# Mutations in a minibinder against an S4 domain protein

The binder covered a surface made of strands, loops and helices, including the C-terminal end, of an RNA-binding S4 domain-containing protein from Betaproteobacteria.

Target sequence: MSADADRIRLDKWLWAARFFKTRSLASQAIDLGRIRIEGERIKPAREARVGDLLDVQVGDQRLQVVIRALSTQRGPASVARELYLETAESIARRKRRNEQRAAEPVQSIKGRPTKRDRRELGKIFRG

The 68-residue helical starting binder: SELERNLRILIRVAKKLGADENVLKVLEVALESGDEKKMRRIAAGVLVHLVNKYGDEAYKRFIREALQ

The predicted pose of the binder on its target:
């Protein structure tokens, strides 16, 4: 019996994080198997925990995120983005798809890590 | 293990950079899980996050310690 601030249903968390416009849509996505924790289907009543690694399918997009914070409130998008961190591989997958559509790649951030450099950072943790 | 060592280094670097408690908890949960794939995915994601937020300093600190 944890404090309410430390316990939130995953469907409510998904709504708070703005993956779905309503809790009902989030719950429905869970029932359809579009939300998984480490490859496993879950129930809408499953509690969100900081550190949960989620696969989230929204429309034709597939994202992999880790829960960074819990919230019972749905704030603006900037606040919602603070509730999770997207994995490096998920980011790279999205960017490759976007670049695949574009004819004119622009990779010109000099003196800073590029998109490729950030993917190289992720390789430090590959076995 | 080398992966666990690198996560501990990343936690230390994140602390030095002033990362919030939730980022630190994410790394700690990953380390405690013992799940190699989970640890790699979360650590890589957090390192990218730290570089995006704090710039090259995050990378330089991490690499310096990881290569020792």
């Amino acid at each position: 019996m944890s404090a309410d601030a430390d316990r939130i249903r995953l469907d409510k968390w998904l709504w708070a994080a703005r993956f779905f416009k309503t809790r009902s849509l989030a719950s429905q996505a869970i029932d359809l198997g579009r939300i998984r924790i480490e490859g496993e289907r879950i129930k809408p009543a499953r509690e969100a925990r900081v550190g949960d690694l989620l696969d989230v399918q929204v429309g034709d997009q597939r994202l992999q995120v880790v829960i960074r914070a819990l919230s019972t409130q749905r704030g603006p998008a900037s606040v919602a983005r603070e509730l999770y961190l997207e994995t490096a591989e998920s980011i790279a997958r999205r960017k490759r798809r976007n670049e695949q559509r574009a004819a004119e790649p622009v990779q010109s951030i000099k003196g800073r890590p590029t998109k490729r450099d950030r993917r190289e950072l992720g390789k430090i943790f590959r076995g | 293990s080398e992966l666990e060592r690198n996560l501990r280094i990343l936690i230390r670097v994140a602390k030095k950079l002033g990362a919030d408690e939730n980022v630190l908890k994410v790394l700690e949960v990953a380390l405690e899980s013992g799940d190699e794939k989970k640890m790699r995915r979360i650590a890589a994601g957090v390192l990218v996050h730290l570089v995006n937020k704090y710039g090259d300093e995050a990378y330089k600190r991490f690499i310096r310690e990881a290569l020792q």

All structures and binding outcomes described here came from computational prediction, not from measurement. Each mutant was made from, and compared with, the current lead, which was initially the starting binder. Residues belong to the binder unless marked as the target's.

## Ile42 to Phe and Val48 to Tyr

In helix 3, Ile42 rested against target Val66, while Val48 grazed target Ala88 and Ile91. Replacing them with Phe and Tyr was predicted to destabilize the complex severely. No reliable binding arrangement emerged; either ring may have been too bulky.

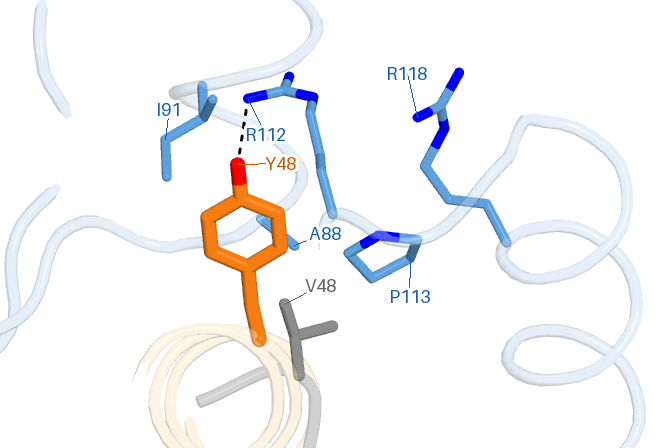
Val48 to Tyr near target Ala88, Ile91 and Arg118, with the old side chain gray, the new one orange and target residues blue. Here and below, any dashes link polar atoms that lie close in one sampled model; the text goes by what most predictions agree on, which may be fewer bonds.

## Val29 to Thr and Asn52 to Glu

Val29, in helix 2, lay against target Gly51, and Asn52, in helix 3, had no consistent partner. With Thr and Glu substituted, expected affinity fell sharply. The binder could not be placed confidently, leaving the cause unresolved.

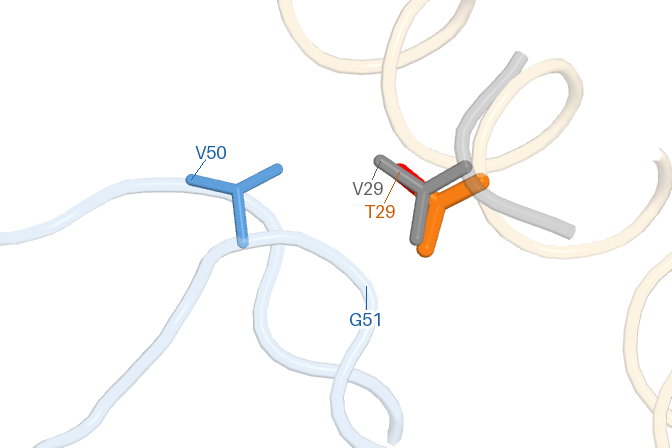
Val29 to Thr beside target Val50 and Gly51.

## Gly45 to Leu

Gly45, in helix 3, lightly brushed target Glu86, Thr87 and Ala88. Leucine here was predicted to destabilize the complex. It contacted target Val66, Glu86 and Thr87, but among other shifts Leu47 lost target Phe125, suggesting that the larger side chain displaced the helix.

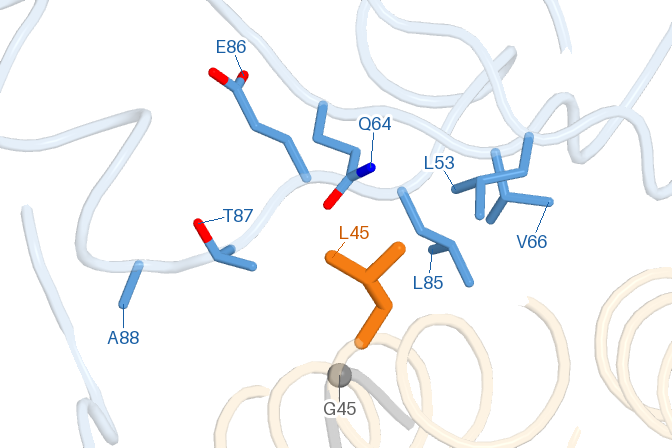
Gly45 to Leu among target Val66, Glu86, Thr87 and Ala88.

## Asn22 to Phe and Tyr59 to Phe

Asn22, in helix 2, touched target Arg68 and Ala69; Tyr59, in helix 4, touched target Leu121. Changing both to Phe was expected to reduce affinity. The binder docked differently, with Phe22 lacking a steady partner and Phe59 on target Leu85. Either mutation could have been responsible.

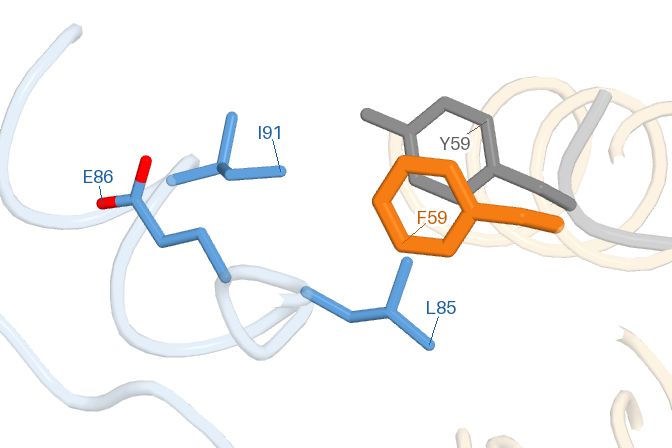
Tyr59 to Phe near target Leu85, Glu86 and Ile91, with the old binder overlaid on the new pose.

## Arg41 to Tyr

Arg41, in helix 3, leaned on target Leu53. Its mutation to Tyr lowered the expected affinity. The ring met target Gln64 and Thr87 instead, perhaps being too rigid to follow arginine's path.

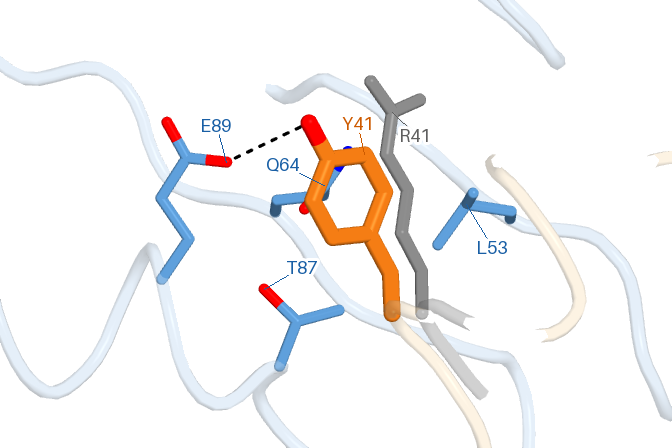
Arg41 to Tyr near target Leu53, Gln64 and Thr87.

## Leu7 to Ser and Arg40 to Thr

Leu7, in helix 1, skimmed target Phe125. Arg40, in helix 3, lay along target Phe125, Arg126 and Gly127, hydrogen bonding to the backbone there. The Ser7 and Thr40 mutant was predicted to destabilize the complex. Ser7 still skimmed the target and Asn6 gained a hydrogen bond to the target Ile124 backbone, but Thr40 hardly reached the tail. Lost arginine bonds offered one explanation, weakened internal packing at position 7 another.

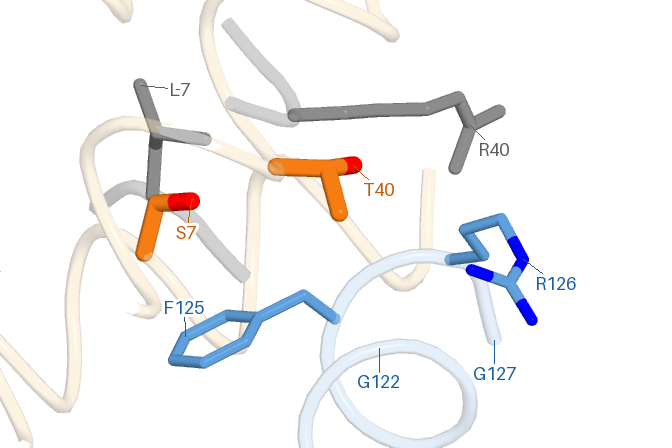
Arg40 to Thr and Leu7 to Ser near target Phe125, Arg126 and Gly127.

## Leu24 to Glu

Leu24, in helix 2, made no lasting target contact. Glutamate in its place was expected to reduce affinity. It made none either, yet Asn22, Val23 and Ile63 lost contacts, so the charge may have disturbed the binder's own fold.

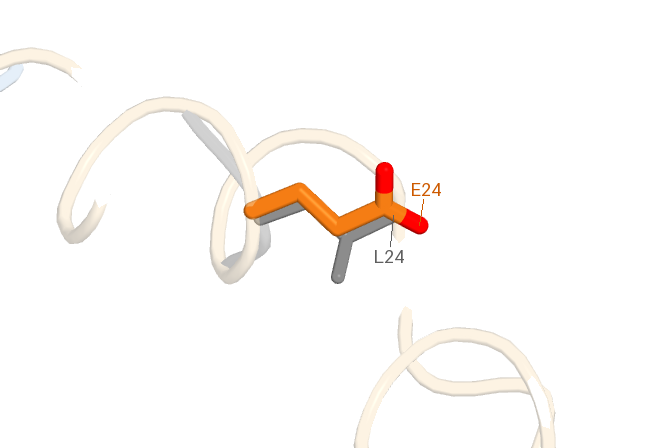
Leu24 to Glu, with no target residue close enough to be drawn.

## Ile42 to Val and Gly45 to Ser

Ile42 sat on target Val66, and Gly45 lay loosely beside target Glu86 to Ala88. Together, Val42 and Ser45 were predicted to stabilize the complex, and this mutant became the current lead. Val42 only grazed target Val66, while Ser45 met target Thr87 and hydrogen bonded to the target Ala88 backbone. The pair probably fitted better, though their contributions were not separated.

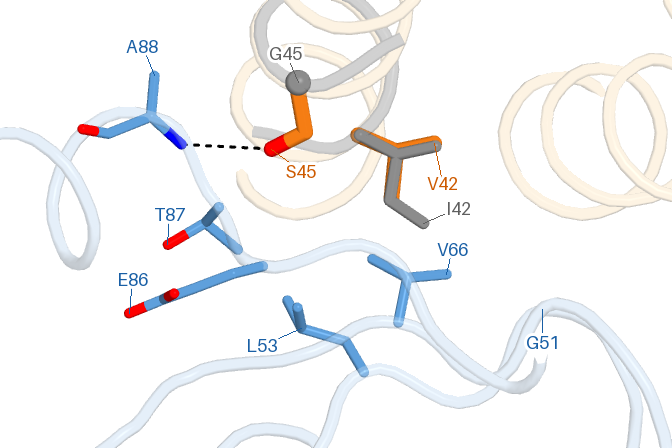
Gly45 to Ser and Ile42 to Val facing target Val66, Thr87 and Ala88.

## Ser45 to Ala

Ser45 touched target Thr87 and bonded to the target Ala88 backbone. Alanine was expected to enhance affinity and was carried forward. The hydrogen bond vanished, but the Thr87 contact remained and Val42 settled onto target Val66. A small, helix-favoring methyl group apparently suited this site better than a hydroxyl.

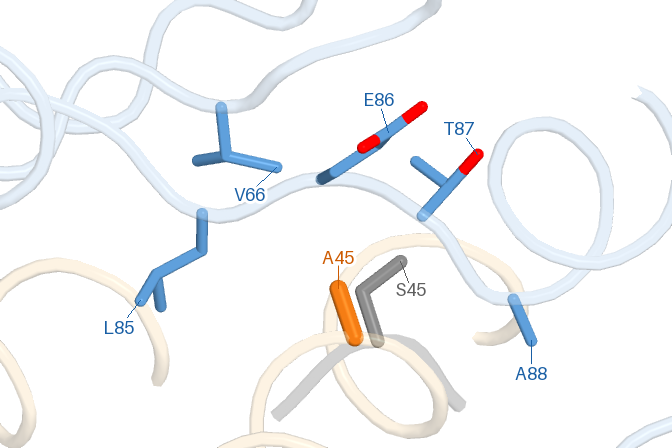
Ser45 to Ala beside target Val66, Thr87 and Ala88.

## Val26 to Met

Val26, in helix 2, contacted target Val66. Methionine left the expected affinity essentially unchanged and was not kept. It extended to target Arg68 and Leu85 as well, and Arg41 gained contacts, but Val23 lost target Arg68, possibly offsetting these gains.

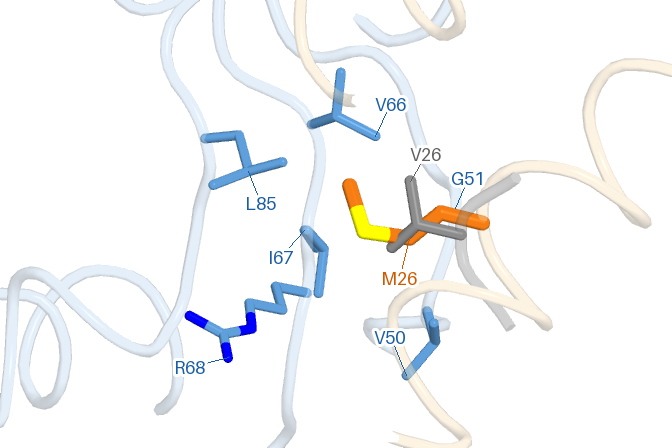
Val26 to Met near target Val66, Arg68 and Leu85.

## Ala44 to Gly

Ala44, in helix 3, made glancing contact with target Ala88 and Phe125. Glycine was predicted to stabilize the complex, and this mutant became the current lead. Gly44 only brushed target Phe125, but Arg41 gained target Glu89 and Ala45 gained target Leu85. Removing the methyl group may have let the helix sit closer.

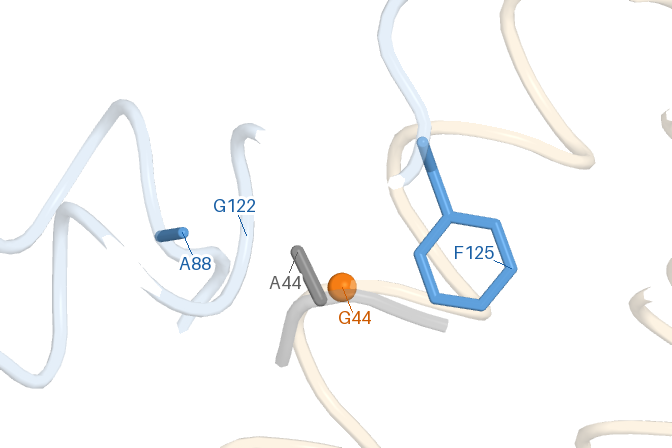
Ala44 to Gly near target Ala88, Gly122 and Phe125.

## Val26 to Asn

Val26 made a nonpolar contact with target Val66. Asparagine was expected to reduce affinity greatly. It found no stable partner, the binder shifted, Val29 left target Gly51, and Arg41 lost its salt bridge to target Glu89. Given methionine's tolerance, this site seemed to need hydrophobicity more than an exact shape.

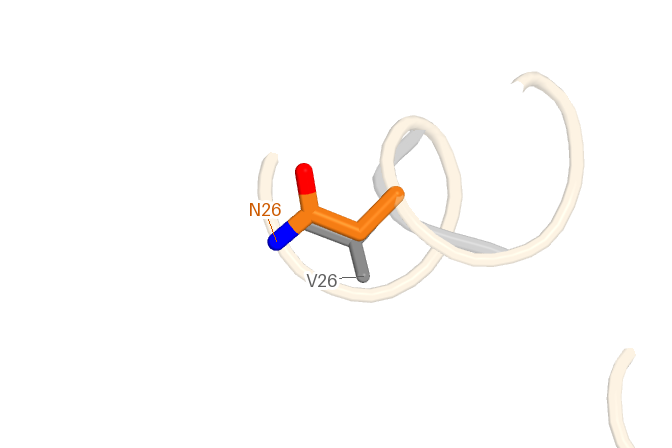
Val26 to Asn, with the old binder overlaid on the new pose and no target residue near enough to be drawn.

## Asn22 to Asp and Ala45 to Tyr

Asn22 hydrogen bonded to the target Arg68 backbone, and Ala45 nestled against target Leu85 and Thr87. Introducing Asp and Tyr was predicted to destabilize the complex strongly. No credible docking resulted. Crowding at position 45 would agree with the leucine mutant, although Asp22 may have contributed.

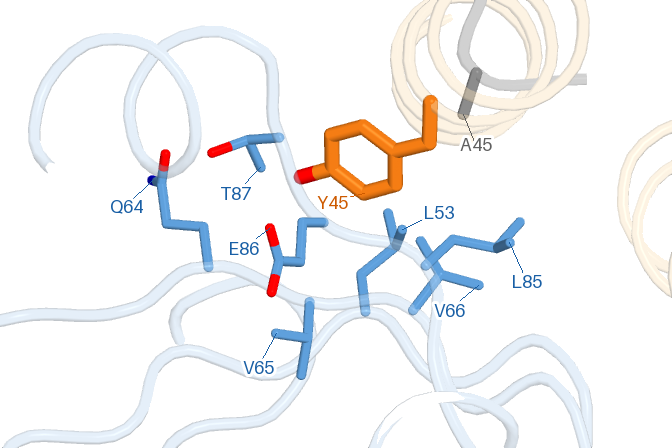
Ala45 to Tyr among target Val66, Leu85 and Thr87.

## Val46 to Met

Val46, in helix 3, just reached target Leu85. Expected affinity declined with methionine. Met46 engaged that leucine more fully, but Ala45 lost it, Val51 lost target Leu121 and Phe62 lost target Phe125, as if the longer chain had pried the surfaces apart.

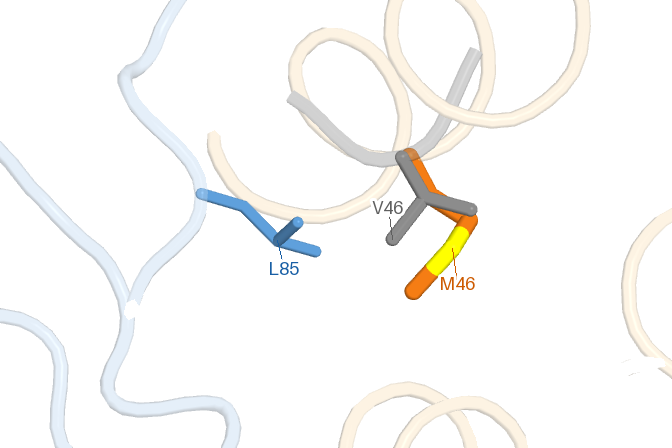
Val46 to Met beside target Leu85.

## Asp20 to Trp

Asp20, in the loop before helix 2, formed a salt bridge with target Arg68. Tryptophan was predicted to destabilize the complex. It scarcely touched the arginine, and Leu47 and Val51 lost contacts. A new hydrogen bond from Asn22 to target Arg68 apparently could not replace the charge pairing.

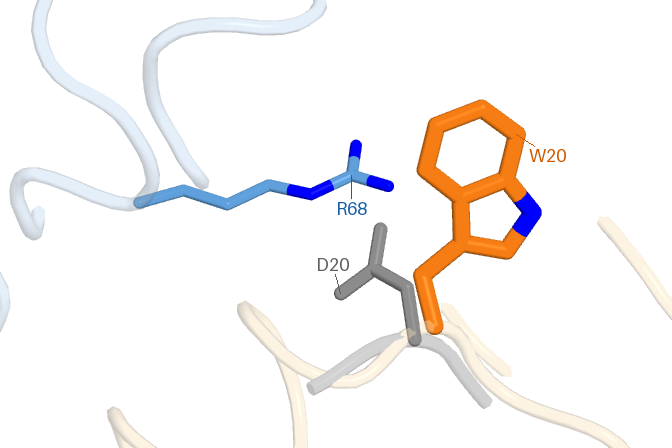
Asp20 to Trp beside target Arg68.

## Val42 to Phe

Val42 rested on target Val66. Phenylalanine was expected to reduce affinity. The ring also covered target Gly51 and Leu53, but Lys38 lost its hydrogen bond to the target Gly51 backbone and Arg41 lost target Leu53, suggesting that it crowded out its neighbors.

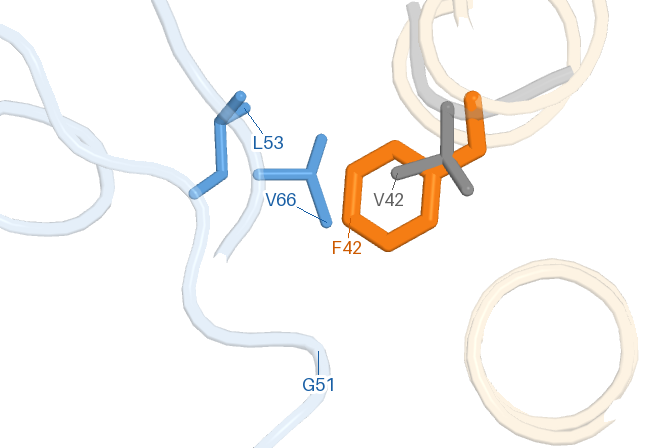
Val42 to Phe against target Gly51, Leu53 and Val66.

## Lys38 to Arg and Ala45 to Ile

Lys38, in helix 3, formed a salt bridge with target Glu38, bonded to the target Gly51 backbone and touched target Leu53. Ala45 contacted target Leu85 and Thr87. Arg38 with Ile45 brought a large drop in expected affinity. Arg38 kept the polar interactions, and Ile45 added target Val66 and Glu86, but Val42 lost target Val66 and Arg41 lost target Glu89. Bulk at position 45 was again the likelier, though unisolated, cause.

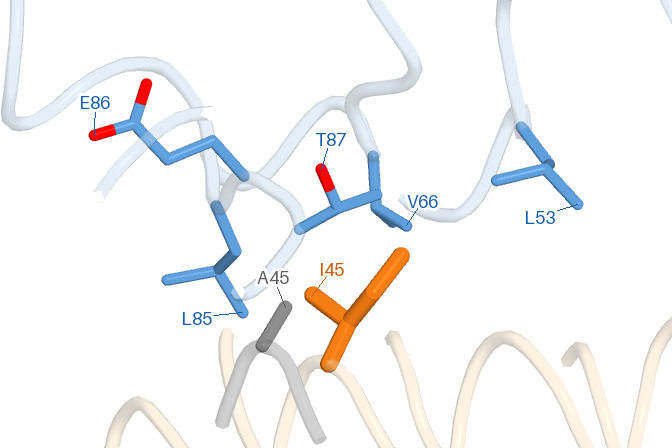
Ala45 to Ile among target Val66, Leu85, Glu86 and Thr87.

## Arg41 to Ala and Val42 to Ala

Arg41 touched target Leu53, hydrogen bonded to target Gln64 and paired with target Glu89; Val42 contacted target Val66. Shortening both to Ala made little difference to predicted stability, and the current lead stood. Ala41 retained only target Leu53, and Ala42 grazed target Val66. Val48 gained target Ile91 while other contacts lapsed, which did not explain the tolerance.

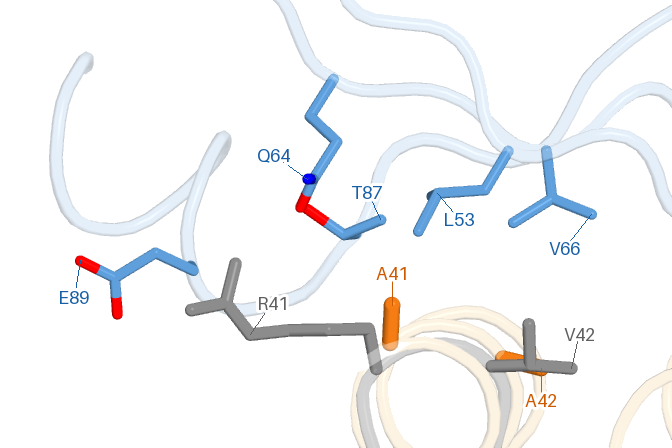
Arg41 to Ala and Val42 to Ala near target Leu53, Gln64, Val66 and Glu89.

## The final design

The best design carried Ile42 to Val, Ala44 to Gly and Gly45 to Ala. Its interface was modelled confidently, and it was predicted to stabilize the complex greatly relative to the start.

Final sequence: SELERNLRILIRVAKKLGADENVLKVLEVALESGDEKKMRRVAGAVLVHLVNKYGDEAYKRFIREALQ

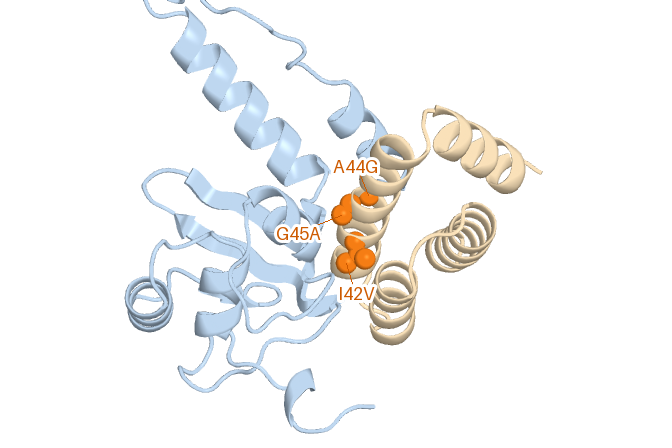
The final complex, with the target pale blue, the binder pale orange and the side chains that differ from the start as orange spheres.

## What the predictions favored

The predictions favored small residues where helix 3 crossed the target: Gly44, Ala45 against target Leu85 and Thr87, and Val at 42 and 46. Position 26 needed a hydrophobic side chain on target Val66. Leu47, Val51, Tyr59, Phe62 and Ile63 covered the target's nonpolar Leu121, Ile124 and Phe125, although none was tested alone.

Around this core, Asp20 paired with target Arg68, Lys38 with target Glu38, and Arg40 bonded to the tail backbone. The polar contacts of Arg41 appeared dispensable, at least alongside Ala42. The predictions disfavored bulk at 42, 45 and 46, aromatic rings at 20 and 41, asparagine at 26 and glutamate at 24. Larger side chains that gained contacts of their own often cost the binder contacts elsewhere.